Fitting a minibinder to a molybdopterin synthase sulfur carrier subunit

A phenylalanine sits on a strand of this target, offering a flat, greasy ring to anything that docks there. Around it are other nonpolar side chains, a loop with two consecutive prolines, and a rim of arginines and glutamates. The protein is the molybdopterin synthase sulfur carrier subunit from Betaproteobacteria, and its partner here is a helical minibinder of 94 residues.

Target sequence: MKIRILFFASLREQLGTGAEEIELPADVATVSALRAHLKARGGAYAKAFADKSLVRIAVNQEMVSPADAVKQGDEVAFFPPVTGG

Starting binder: PLSRRELRRELARRLAASFEASEDPDELYERRYRLVFDYARRNGYSEAAADRIADKFLYFVYRRQDELDEILRDPRAQRRFLRLVLRWVDRQVR

Structure prediction before any mutation:
């Protein structure tokens, strides 16, 4: 499964890129599984996606929940929280 | 109270200023969120609706974050981008 990932604001700086295309393993089919997959890369990804990190996630421009599906061709954006959110 | 036109003009002014700002990326991101959230709230939208509008606004803008970097260098591009952004906001906030 191939998806496009976007990293907004400070995540772009932390990770050194604002976008990437990724081929996902068959068992990575939810938002939470994708976040864990990125965290497992280690380094800056482990820090950015640590369990306590408040990161907001959109799939195809709609805010999503951790249980929501990720499908072939989806665009997934990760971005920082907002105050009072 | 400010008219709808006055609120929109103030939004345009503050968004334009945010494109010229040189501060922490997350502070700019938060400031842009707050500008659109407050604008929607002042136009009668619920807190939940204003949050959704502001989130979609940020997505719209930050999908173009390479263009944002270029805007700091070209006043004509900055004006075009501001018009694009405000036209998008006008479709969301009625």

All the complexes are computer models, and every effect on binding is judged from those models, with nothing measured.

At the start, the binder's second helix lies against the target's Ala9, Ser10 and the stretch from Phe79 to Thr83. Its third helix covers that phenylalanine, Phe8, and the neighboring strands, while its fourth meets the target's Arg12. Each variant is compared with the reference, the best design up to that point. Changes always refer to binder residues.

What happens with P25Y and Y62W together? Prediction: the effect is strongly negative. In the reference, the binder's Pro25 rests on the target's Ala9 and Glu13, and its Tyr62 on Phe8. With both enlarged, the model finds no reliable docking arrangement. Crowding is plausible, but neither change can be singled out.

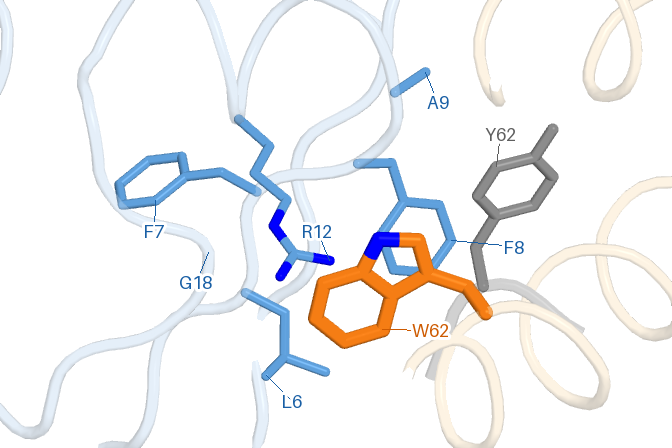
Y62W near the target's Phe8, Ala9 and Arg12, with the old side chain in gray, the new one in orange and target residues in blue. The close-ups each come from a single predicted structure, whose polar contacts are dashed; some don't hold up in repeat predictions, and the text doesn't count them.

How does Y29R fare? Prediction: it is heavily disfavored by the calculation. Tyr29, on the second helix, lies against the target's Ala9, Phe79, Pro80 and Val82, and the arginine variant cannot be placed with confidence. That patch is nonpolar, so it probably offers little to compensate a charge stripped of its water.

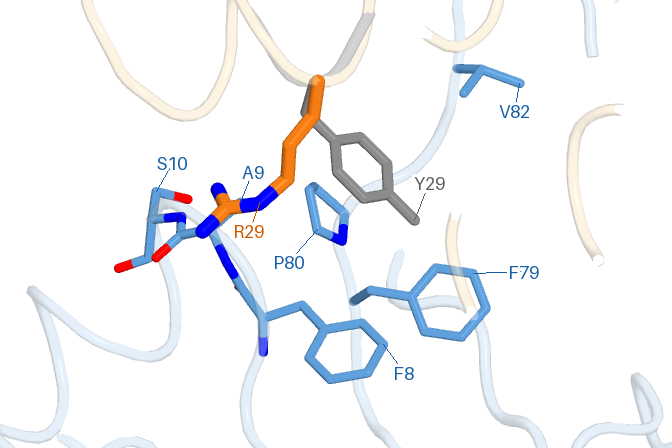
Y29R laid onto the earlier design's pose, beside the target's Ala9, Phe79, Pro80 and Val82.

What about P25S with Y59W? Prediction: affinity is lower. Ser25 trades proline's packing for a hydrogen bond to the target's Glu13. On the third helix, Trp59 keeps the tyrosine's contacts with the target's Leu6, Phe8, Ala58, Gln61 and Ala77, and still hydrogen bonds to Glu75. The binder's Gln65 loses its bond to the backbone of the target's Phe7, but the contacts give no clear account of the decline.

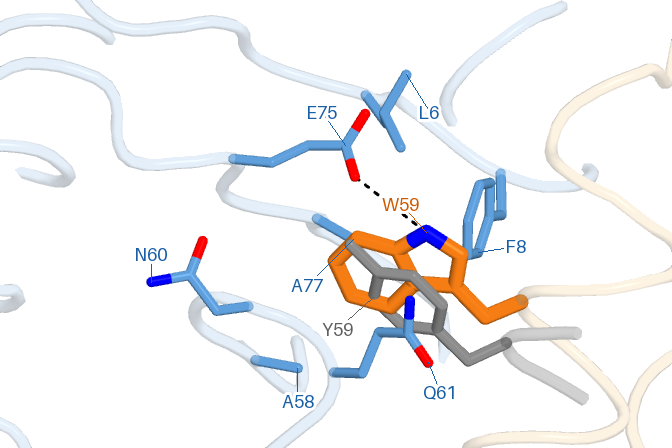
Y59W among the target's Leu6, Phe8, Ala58, Gln61, Glu75 and Ala77.

What if Y29R is paired with Y59F? Prediction: affinity is far lower. Phenylalanine lacks the hydroxyl that Tyr59 offers the target's Glu75, but the docking is too uncertain to show what replaces that bond. Since Y29R does similar damage alone, this variant says little about Phe59.

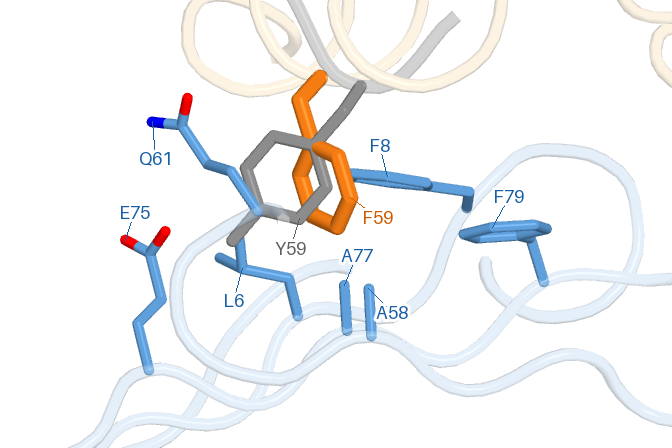
Y59F with the target's Leu6, Phe8, Ala58, Glu75 and Ala77.

Where do Y59S, Y62P and Q65N lead? Prediction: to a large negative effect. All three original side chains touch the target's Phe8, and the variant has no trustworthy bound arrangement. Two aromatic rings vanish, a proline enters a helix and the glutamine is shortened, any of which could contribute.

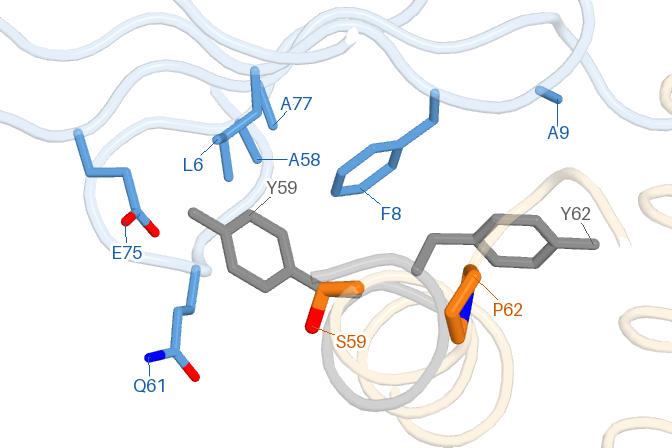
Y59S and Y62P laid onto the earlier design's pose, near the target's Leu6, Phe8, Ala9 and Glu75.

What does Y29L do? Prediction: the effect is positive, and this variant becomes the reference. Leucine keeps only Pro80 from the tyrosine's patch on the target. Farther along the helix, the binder's Tyr33 and Phe37 reach the target's Gly84 and Gly85, while Tyr59 loses touch with Phe8. A smaller nonpolar side chain may let the helix settle more comfortably, even though it touches less itself.

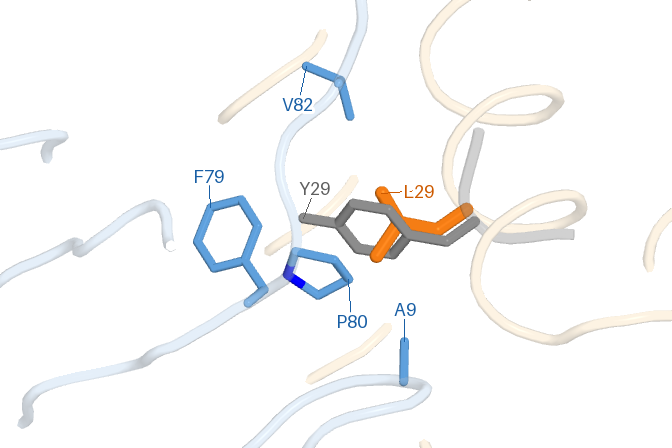
Y29L beside the target's Ala9, Phe79, Pro80 and Val82.

How do P25L and Y59L fare on this background? Prediction: the calculation disfavors them. Leu25 gives up proline's hold on the target's Ala9 and Ser10. Leu59 finds Phe8 and Phe79 but loses Ala58 and the hydrogen bond to Glu75. The whole binder shifts, and its Asp26 lets go of the target's Ser10. Losing that polar anchor may outweigh the new packing.

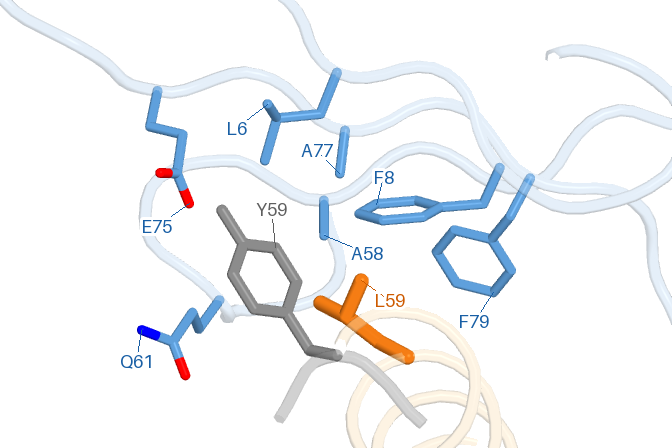
Y59L among the target's Phe8, Ala58, Gln61, Glu75, Ala77 and Phe79.

What comes of E30R with D51A? Prediction: affinity is higher, so both changes enter the reference. Arg30 lies along the target's Val82 and Thr83 as the glutamate did, without its hydrogen bonds to Thr83. Asp51 only grazed the target's Arg56, and Ala51 makes no lasting contact. The contacts with the target's Gly84 and Gly85 also disappear, so the interface does not explain the gain. Removing two negative charges might suit a site bordered by glutamates.

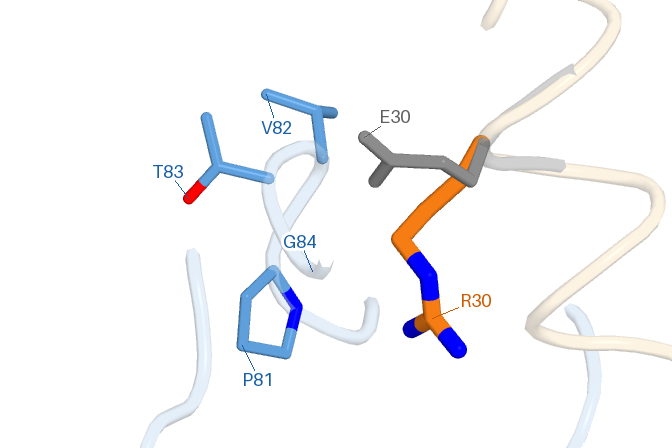
E30R next to the target's Pro81, Val82, Thr83 and Gly84.

And Y62H by itself? Prediction: the effect is negative. Histidine still meets the target's Phe8, but the binder's Gln65 loses both its contact with that ring and its bond to the Phe7 backbone. The smaller, more polar ring may be a poorer cover for Phe8 and a poorer support for its neighbor.

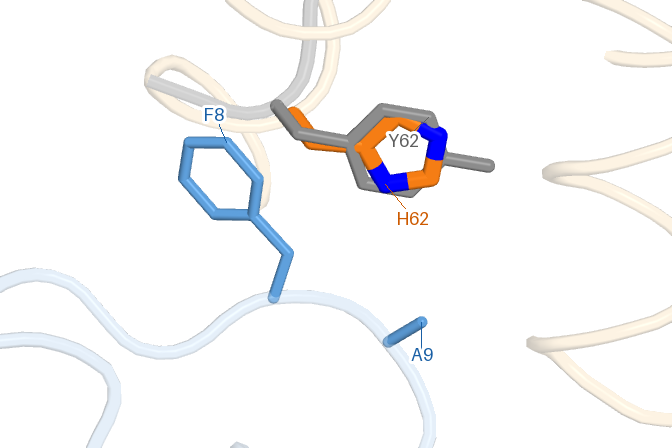
Y62H facing the target's Phe8 and Ala9.

Does R34N matter? Prediction: affinity is essentially unchanged, and the reference keeps Arg34. Neither side chain makes steady contact with the target from this spot on the second helix, which fits the neutral result.

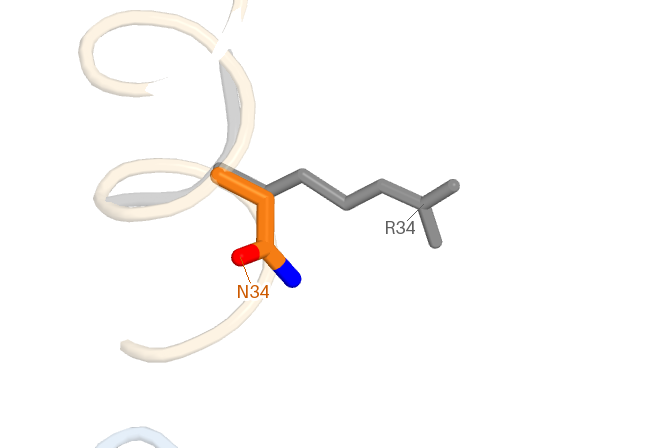
R34N, with no target residue close enough to be drawn.

What about K56R with L58F? Prediction: affinity drops sharply. The binder's Lys56 forms a salt bridge with the target's Glu62, which the arginine hardly reaches. Leu58 only brushes Val82, whereas Phe58 presses against the target's Phe8, Phe79 and Val82. The lost bridge or the extra bulk could be responsible, and more contact evidently need not mean a better fit.

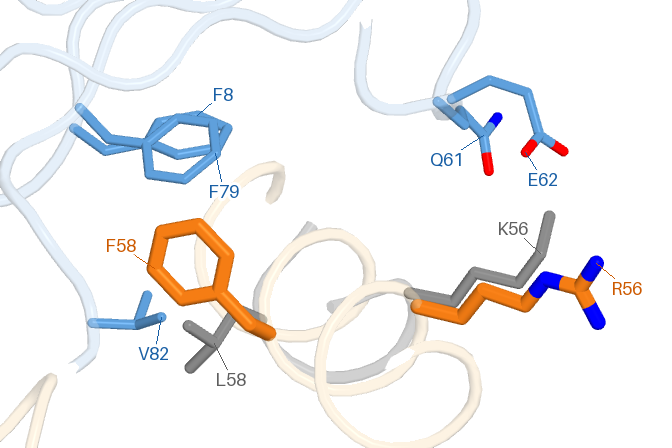
L58F and K56R near the target's Phe8, Glu62, Phe79 and Val82.

How does Y62H do alongside A17E and Y33F? Prediction: the set is disfavored. Position 17, on the first helix, stays off the interface, and Phe33 rests on the target's Val82 as the tyrosine did. His62 touches Phe8, and the binder's Gln65 again loses its bond to Phe7. The resemblance to Y62H alone suggests that histidine is enough to explain the decline.

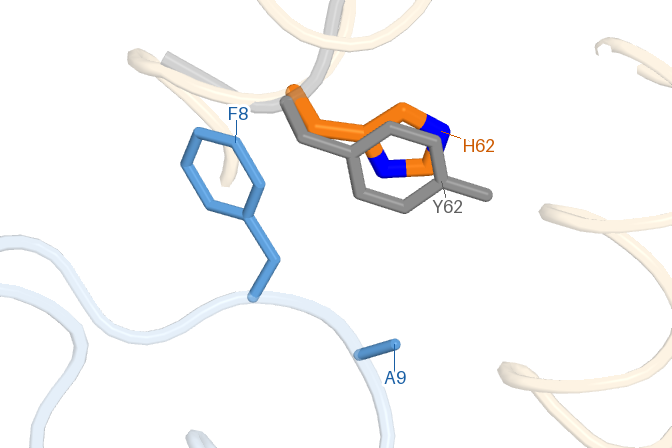
Y62H beside the target's Phe8 and Ala9.

What happens with P25I and R30Y? Prediction: the effect is severely negative. In the reference, Pro25 touches the target's Ala9, Ser10 and Glu13, and Arg30 lies on Val82 and Thr83. With a branched side chain at one position and a ring at the other, no dependable complex emerges, and the cause stays unresolved.

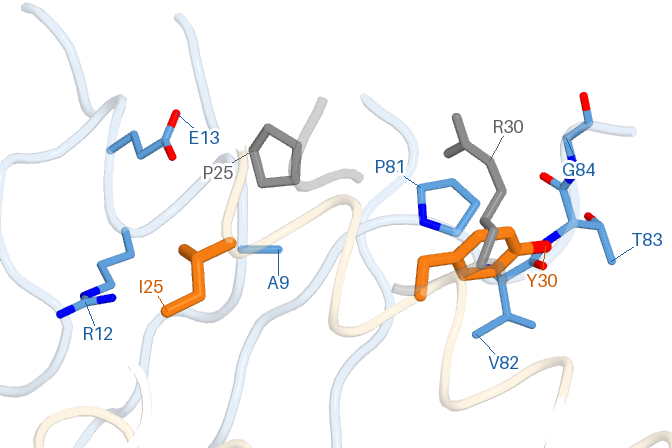
R30Y and P25I laid onto the earlier design's pose, near the target's Ala9, Glu13, Val82 and Thr83.

What do Y59F, Q65E and D69P do together? Prediction: affinity is lower. Phe59 loses the hydrogen bond to the target's Glu75 but picks up Leu6 and Phe8. Glu65 keeps the bond to the Ala9 backbone and the contact with Arg12, while leaving Phe7 and Phe8. Pro69 abolishes the aspartate's salt bridge with Arg12 and may distort the fourth helix, making it a plausible but unproven cause.

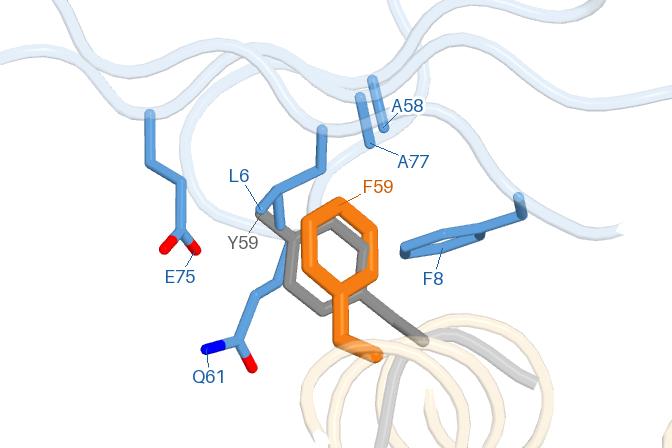
Y59F among the target's Leu6, Phe8, Ala58, Gln61, Glu75 and Ala77.

And Y59F with R42G and D55T? Prediction: the calculation favors this variant, and all three changes join the reference. Phe59 again gives up the hydrogen bond, and nestles among the target's Leu6, Phe8, Ala58, Gln61, Glu75 and Ala77. Thr55 stays on the target's Met63 without the aspartate's salt bridge to Arg56, and position 42 is off the interface either way. The binder's Leu29, Arg30 and Leu58 gain contacts with Phe8, Pro81 and Phe79 respectively, while its Lys56 loses the bridge to Glu62. Closer nonpolar packing seems to outweigh the polar losses, though no single change can claim the credit.

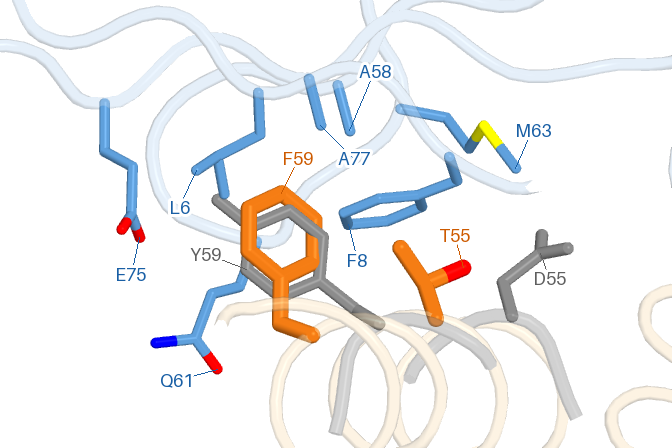
Y59F and D55T with the target's Leu6, Phe8, Ala58, Met63, Glu75 and Ala77.

What comes of L29F, K56Y and Y62D? Prediction: affinity is much lower. Phe29 adds the target's Phe79 and Val82 to leucine's contacts, and Tyr56 hydrogen bonds to the target's Glu62, which the lysine no longer held. However, the binder's Asp62 sets a charge against Phe8, and its Thr55 and Leu58 lose their packing. That charge is a likely liability, although the added rings may also push the helices out of place.

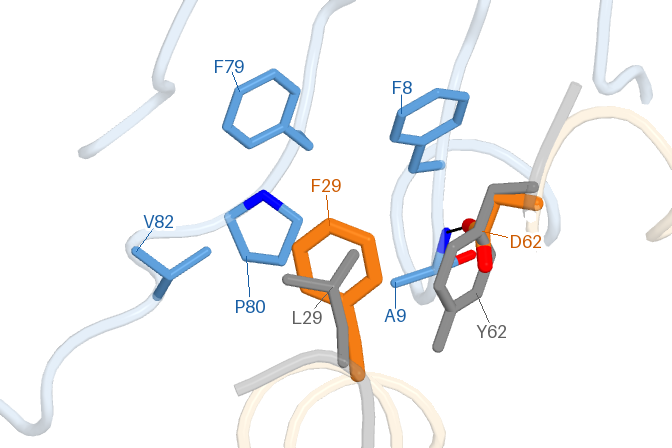
L29F and Y62D near the target's Phe8, Ala9, Phe79, Pro80 and Val82.

The best design overall carries Y29L, E30R, R42G, D51A, D55T and Y59F. The calculation favors it over the start by a wide margin and models its interface with confidence.

Final binder: PLSRRELRRELARRLAASFEASEDPDELLRRRYRLVFDYARGNGYSEAAAARIATKFLFFVYRRQDELDEILRDPRAQRRFLRLVLRWVDRQVR

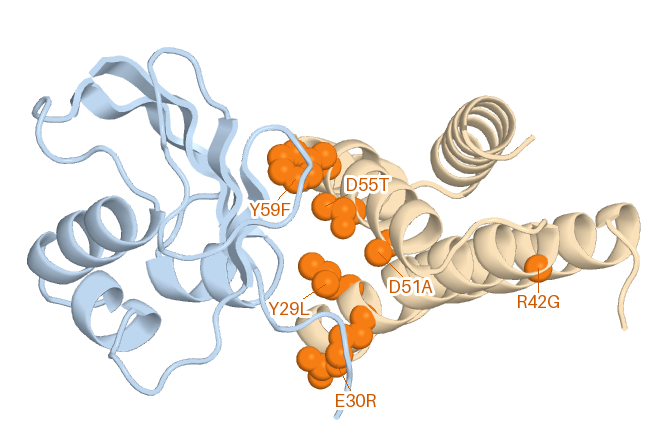
The whole final complex, with the target in pale blue, the binder in pale orange and the side chains that differ from the start as orange spheres.

The predictions favor a nonpolar center built around the target's Phe8. That means leucine at binder position 29, ahead of tyrosine and far ahead of arginine, and tyrosine ahead of histidine at 62. The best design puts phenylalanine at 59, against the target's strands, with Leu58 on Phe79 and Thr55 on Met63. Its Arg30 and Tyr33 cover the target's Val82.

Polar anchors surround that center: the binder's Asp26 on Ser10, Arg63 on Glu75, and Gln65, Asp66 and Asp69 around Arg12. These are worth keeping, though none is tested alone, and so is Pro25, since every variant replacing it is disfavored. The models argue against charges on the nonpolar patch, prolines in the contacting helices, and bulk added merely to touch more of the target, with the caution that much of this evidence comes from combined changes.